# Designing a minibinder for a Desulfarculaceae acyl-CoA thioesterase

The binder covers an exposed β-strand and a neighboring helical patch on its target, an acyl-CoA thioesterase from Desulfarculaceae. The first strand of this 67-residue minibinder pairs with the target strand, while its second helix lies against the patch.

Target sequence: MSPRASDNRPHPLSLFRFNLEFRPRFSDLDPLGRVSNSRFFTYFEEARLAYLSHLGLSTAGGEERCLLVQRDTCRYQLPVQHHHLVQVYLRTADWGRRSFSFRYVLWLPEEDLLAAEGITKVSCFNPATGRACDLPEEYLAAMRAYERAEGESGD

Starting binder: RSSEDLSFAEFEELLFGDVEISLEEAFEQVAELQEKHPRSEVELELEGNIARIYIDGELVYVYRLRR

Here is the predicted structure of the unmutated complex.
């Protein structure tokens, strides 16, 4: 029915400058004709890969340091149907020495509604030792610069 | 490290570690909860081999995920 325009809160998408847009595939649907709950995590994963690619960063192996999903959370608010246009907005946040988070909003632009929220905590580890290690400085620098440019309005 | 120094996460594992489900079963549980609680927000959190399900921000289930 109505968004909460009277709340004076920022629009849910105001902190996001990156998204993917698509329609669900038939194979994403559960027997009730809705996008299955597991597919929301798949959508978030596709968005992560696109985001890192956009910044010229890789999640693939071949480095001494691997990125590992430590925690992956989805809060389901509205069912998503086959006919919906879907936008998955994401940003990085909580940048630490050894970890950071992706934050997501799954948006239905034709309905102007939020369907889900998500958080993925990513940690860096050394595959040879199996222990936590520092994130590559290249990753932190690129992600922070990308998110700061959006929020600073100064270009 | 003695058992008296368990972190909260280690304590949860001791209490709930014997209840195992598959990842697919965890998603099915979420779907069932959505049907039973149509006005509630259901949240699924996956960390290591643990699945946690929240309803309206309250933790209601903790499962160990089968390998």
């Amino acid at each position: 029915m109505s968004p909460r325009a009277s709340d004076n809160r920022p629009h849910p998408l105001s902190l996001f400058r990156f998204n993917l847009e698509f329609r669900p595939r038939f194979s994403d649907l559960d027997p009730l004709g809705r996008v299955s709950n597991s597919r929301f995590f798949t959508y978030f994963e596709e968005a992560r890969l696109a985001y890192l690619s956009h910044l010229g960063l890789s999640t693939a192996g071949g480095e001494e340091r691997c990125l590992l999903v430590q925690r992956d959370t989805c809060r389901y608010q509205l069912p998503v149907q086959h006919h919906h246009l879907v936008q998955v907005y994401l940003r990085t946040a909580d940048w630490g020495r050894r970890s950071f988070s992706f934050r997501y909003v799954l948006w239905l632009p034709e309905e102007d509604l939020l369907a889900a929220e998500g958080i993925t905590k990513v940690s860096c580890f050394n595959p040879a030792t199996g222990r936590a290690c520092d994130l590559p400085e290249e990753y932190l620098a690129a992600m922070r610069a990308y998110e700061r440019a959006e929020g600073e309005s100064g270009d | 490290r003695s058992s008296e120094d368990l972190s909260f996460a280690e304590f949860e594992e001791l209490l709930f570690g014997d209840v195992e489900i598959s990842l697919e079963e965890a998603f099915e549980q979420v779907a069932e909860l959505q049907e039973k609680h149509p006005r509630s927000e259901v949240e699924l959190e996956l960390e290591g081999n643990i699945a946690r399900i929240y309803i309206d921000g309250e933790l209601v289930y903790v499962y160990r995920l089968r390998r």

All structures and outcomes here come from computational prediction, not from laboratory measurement. Each variant is made from, and compared with, the parent sequence, meaning the best design so far. Mutations are always in the binder.

## The second helix and the loops

Q: What does Ala31→Ser do in the second helix?

A: The modelled interaction gets stronger. Alanine only grazes target Asn37, whereas serine hydrogen-bonds to it. The hydroxyl probably helps by giving the target's amide a partner while adding little bulk. Ser31 joins the parent sequence.

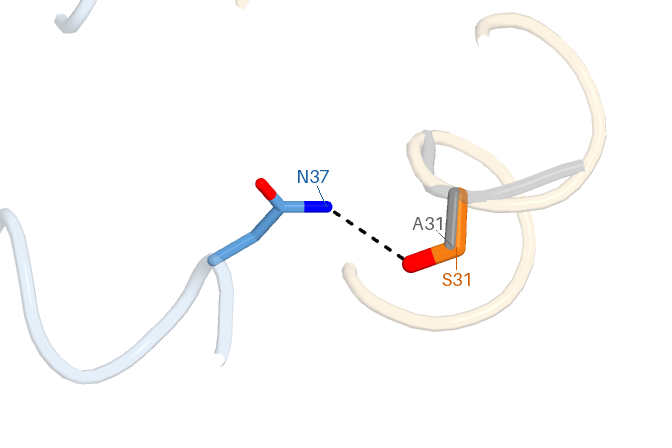
Ala31→Ser beside target Asn37, with the old side chain in gray, the new one in orange and the target in blue. Here and below, any dashes link polar atoms that lie close in one sampled model; the text follows the consensus of the predictions, so the two can differ.

Q: How does Glu41→Val fare, in the loop leading into the first strand?

A: It is predicted to boost binding greatly. Glutamate lies against target Arg75 and Gln77 and hydrogen-bonds to the latter. Valine gives up that bond but still touches both residues. Its compact, branched side chain may suit their nonpolar stretches and favor an extended backbone where the strand begins. Val41 is carried forward.

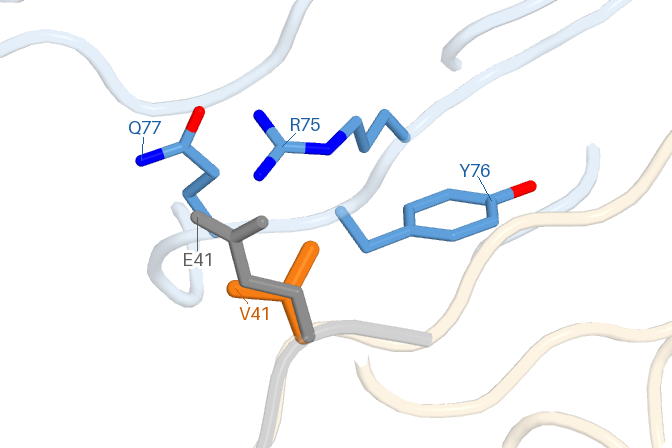
Glu41→Val with target Arg75, Tyr76 and Gln77.

Q: What follows from Asp5→Glu, in the N-terminal loop?

A: Predicted binding is about the same. The side chain lengthens and keeps its charge, but neither version makes lasting contact with the target. Asp5 stays.

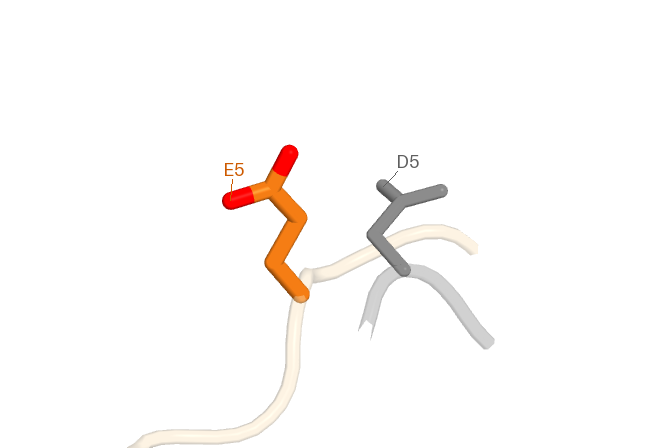
Asp5→Glu, with the old binder overlaid on the new pose.

## The first strand

Q: What happens with Glu47→Val, toward the far end of this strand?

A: The modelled interaction gets much weaker. Valine still rests against target Arg71 but cannot form glutamate's salt bridge with it. This suggests that the charge pairing matters here and that touch alone is a poor substitute. The parent sequence keeps Glu47.

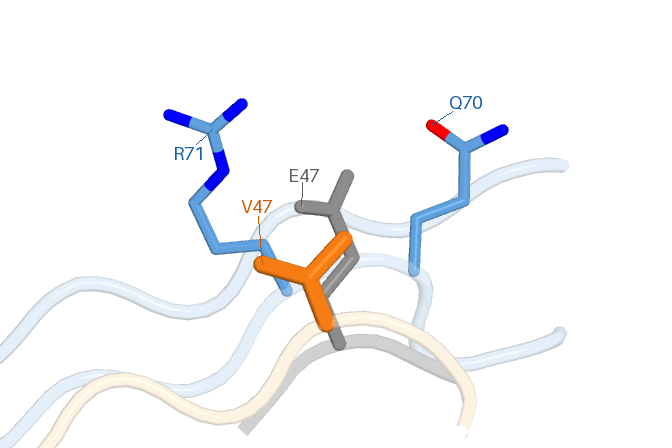
Glu47→Val with target Gln70 and Arg71.

Q: What is the effect of Leu44→Asn, in mid-strand?

A: This mutation is predicted to diminish binding sharply. The backbone hydrogen bond to target Cys74 survives, but leucine's contact with target Phe41 disappears, and polar asparagine is probably a poor cover for that aromatic ring. Elsewhere, binder Val41 loses touch with target Gln77. New contacts with target Asn37, a backbone hydrogen bond from binder Phe27 and packing by binder Val30, do not compensate. Leu44 is retained.

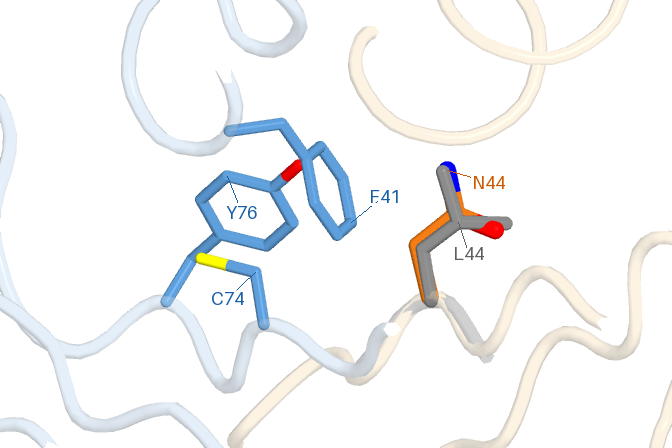
Leu44→Asn with target Phe41, Cys74 and Tyr76.

## Back to the second helix and the loops

Q: How does Ser7→Thr + Ala26→Val fare, in the N-terminal loop and second helix respectively?

A: Together they make the modelled interaction stronger. Neither position steadily touches the target before or after, so the contacts do not explain the gain, and neither mutation can be credited alone. Both enter the parent sequence.

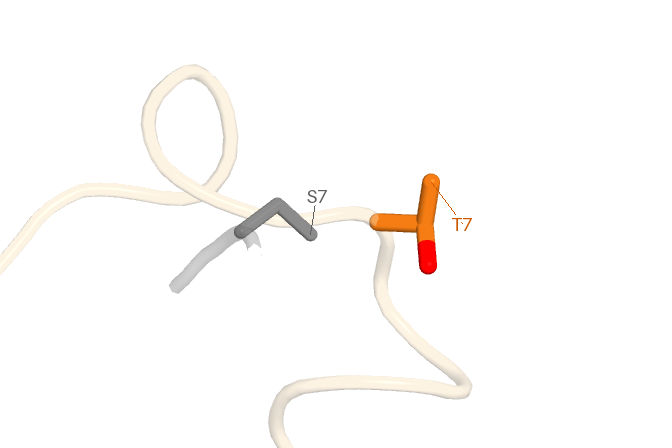
Ser7→Thr, with the old binder superimposed on the new pose.

Q: What does Val30→His do in the second helix?

A: Predicted binding falls steeply. Valine nestles against target Asn37 and Tyr76. Histidine keeps those contacts and adds a hydrogen bond to Asn37, but the salt bridge between binder Glu43 and target Arg75 is lost. The larger, more polar ring may shift how the binder sits, costing more than the new bond returns. Val30 stays.

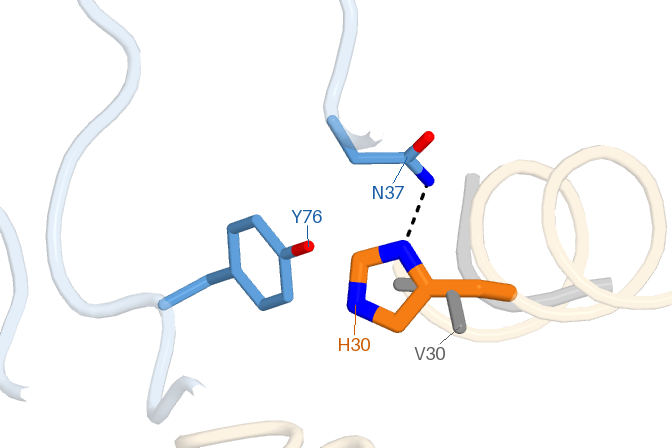
Val30→His with target Asn37 and Tyr76.

Q: What comes of Val19→Ala, in the loop between the helices?

A: The modelled interaction holds level. Neither valine nor the smaller alanine has a steady partner on the target, and the mutation is not adopted.

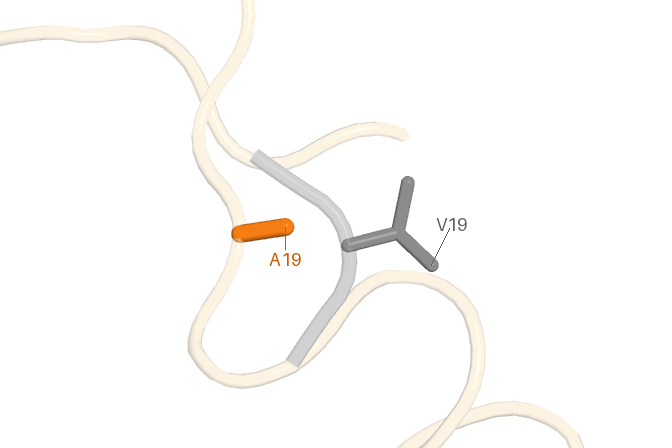
Close-up of Val19→Ala in the binder.

Q: How does Leu6→Phe perform in the N-terminal loop?

A: Binding is expected to stay much the same. The aromatic ring, like the leucine it replaces, finds no lasting contact with the target. Leu6 remains.

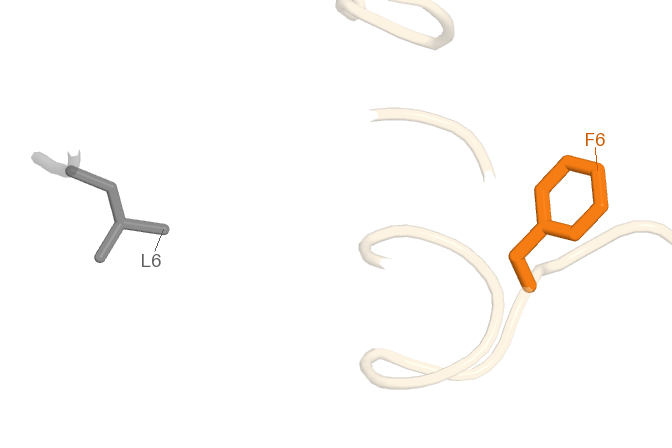
Leu6→Phe, with the old binder laid over the new pose.

Q: What happens with Val41→Gln, just before the first strand?

A: The modelled interaction gets weaker. Valine sits against target Arg75 and Gln77, while glutamine hydrogen-bonds to both but keeps close packing only with Arg75. Glutamate and glutamine both trail valine despite their hydrogen bonds, so this position appears to prefer a compact nonpolar side chain to a long, flexible polar one. Val41 is kept.

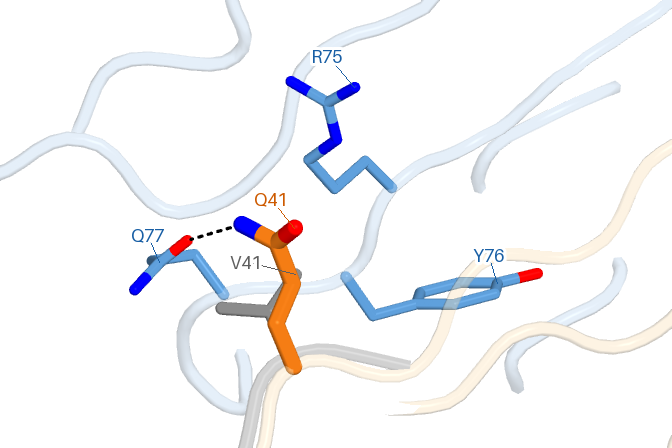
Val41→Gln with target Arg75, Tyr76 and Gln77.

Q: What is the effect of Asp18→Ala, between the helices?

A: Predicted binding hardly moves. The mutation removes a negative charge, but neither residue engages the target consistently. The parent sequence keeps Asp18.

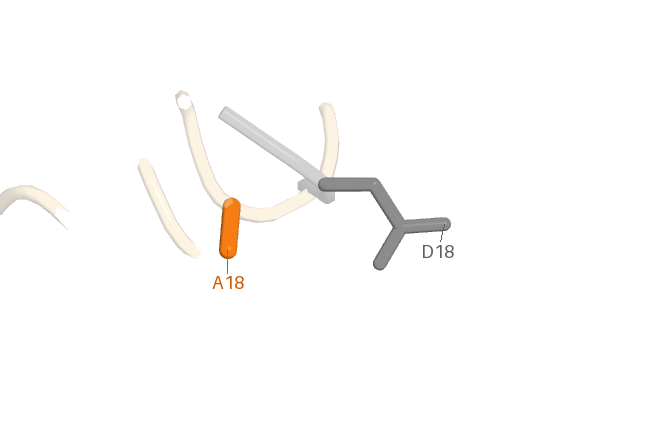
Close-up of Asp18→Ala in the binder.

Q: What does Ser2→Pro do near the N-terminus?

A: It leaves the modelled interaction essentially unchanged. Proline restricts the backbone, but this loop position has no stable target contact in either form. Ser2 stays.

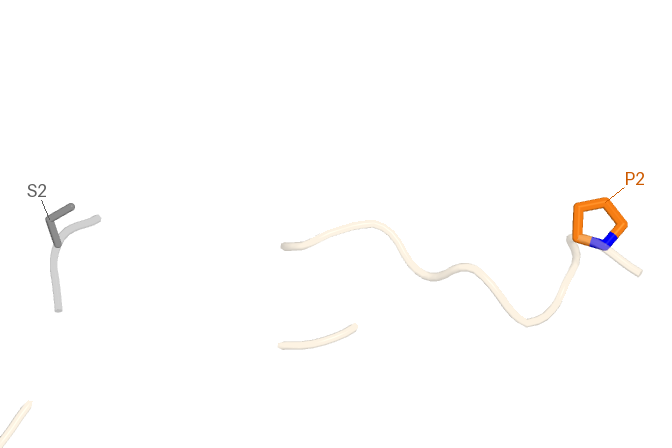
Ser2→Pro, with the old binder overlaid on the new pose.

Q: How does Ser22→Pro fare, in the loop before the second helix?

A: The variant is predicted to bind about as well as the parent sequence. Neither serine nor proline maintains contact with the target, and Ser22 is retained.

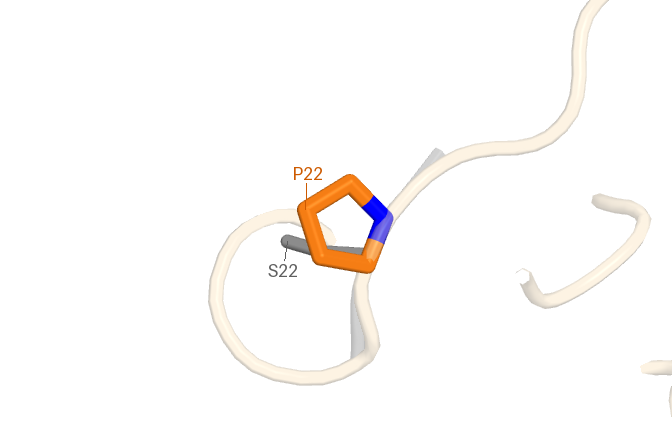
Close-up of Ser22→Pro in the binder.

Q: What follows from Gln34→Ile, in the second helix?

A: The modelled interaction is about as strong as before. Glutamine's hydrogen bond to target Asn37 gives way to contact between isoleucine and target Tyr76. The nonpolar contact plausibly offsets the lost polar one. Gln34 remains.

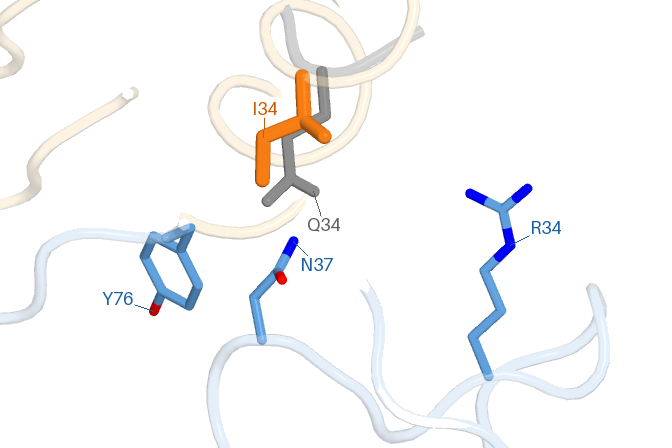
Gln34→Ile with target Arg34, Asn37 and Tyr76.

## Around the binder's sheet and first helix

Q: What happens with Ser22→Pro + Val62→Ala, in a loop and the third strand respectively?

A: Predicted binding stays level, as it does with Ser22→Pro alone. Neither site has a steady target contact before or after, and neither mutation is carried forward.

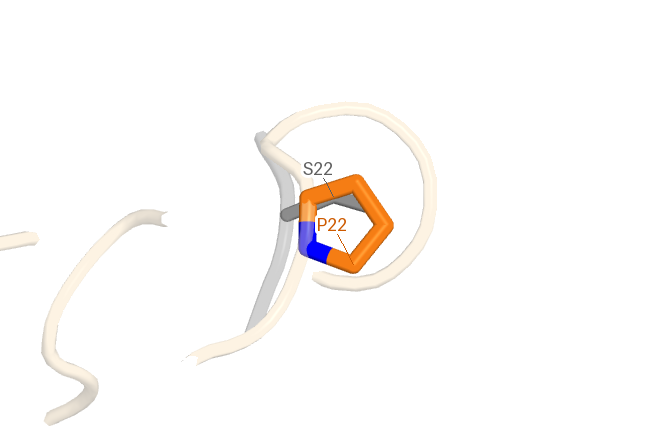
Ser22→Pro as it appears in the double variant.

Q: What does Glu58→Lys do in the third strand?

A: It makes little difference to the modelled interaction. The charge reverses, but neither side chain has a lasting partner on the target. Glu58 stays.

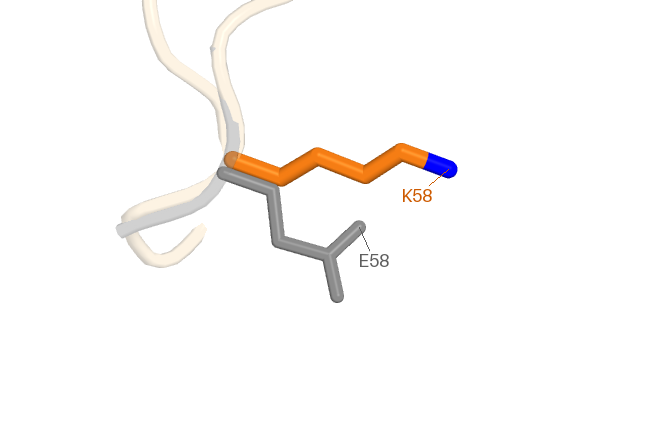
Close-up of Glu58→Lys in the binder.

Q: How does Asp5→Glu + Tyr54→Arg fare, in the N-terminal loop and second strand respectively?

A: Binding is predicted to remain about the same. Old and new residues alike lack persistent target contacts, and the parent sequence takes neither mutation.

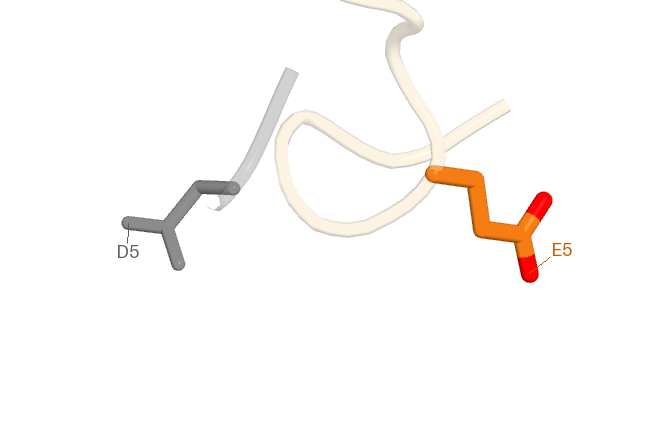
Asp5→Glu in the double variant, with the old binder superimposed on the new pose.

Q: What is the effect of Phe16→Arg, in the first helix?

A: The modelled interaction shows no clear change. Trading an aromatic ring for a charged group is chemically drastic, but neither one holds a contact with the target. Phe16 is kept.

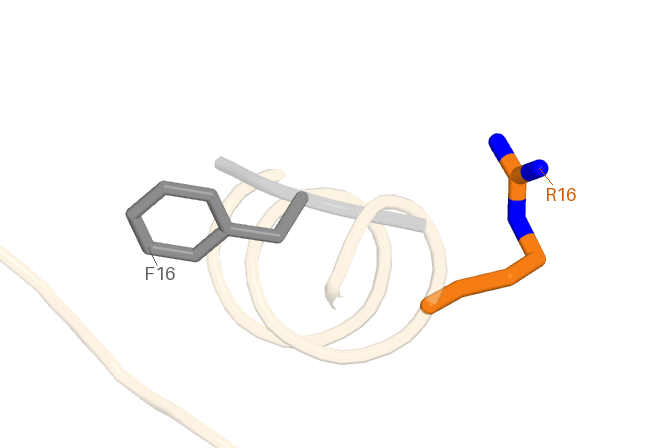
Close-up of Phe16→Arg in the binder.

## The whole interface

The best design carries Ser7→Thr + Ala26→Val + Ala31→Ser + Glu41→Val. Its modelled interaction is far stronger than that of the starting binder, and its interface is predicted with confidence.

Final binder: RSSEDLTFAEFEELLFGDVEISLEEVFEQVSELQEKHPRSVVELELEGNIARIYIDGELVYVYRLRR

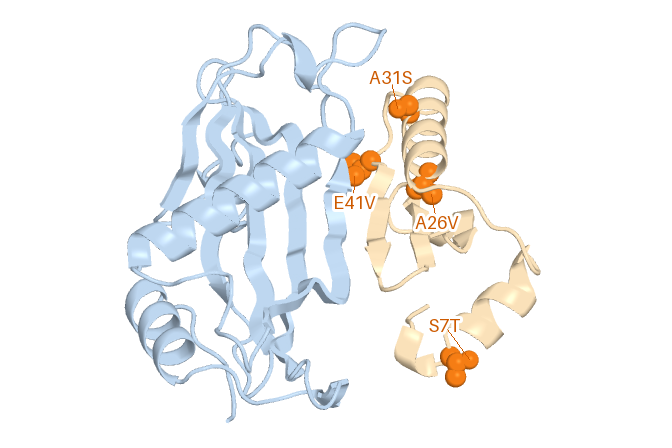
The final complex, with the target in pale blue, the binder in pale orange and side chains that differ from the start as orange spheres.

The predictions favor a binder strand that pairs with the target's, with backbone hydrogen bonds from binder Val42, Leu44 and Leu46 to target Tyr76, Cys74 and Asp72 respectively. Nonpolar binder residues Phe27, Leu44 and Leu46 cover target Phe41. Acidic side chains meet the target's arginines, with binder Glu43 at Arg75 and binder Glu45 and Glu47 at Arg71. Of these binder positions, only 44 and 47 are probed by mutation, so the other roles rest on modelled contacts.

Beside that strand, the predictions favor compact, nonpolar valines at binder positions 30 and 41, and a small hydrogen-bonding residue at 31 facing target Asn37. Binder position 34 accepts glutamine or isoleucine. They argue against a polar residue such as asparagine at 44, losing the acid at 47, a bulky histidine at 30 and long polar side chains at 41, even where the replacement brings a new hydrogen bond.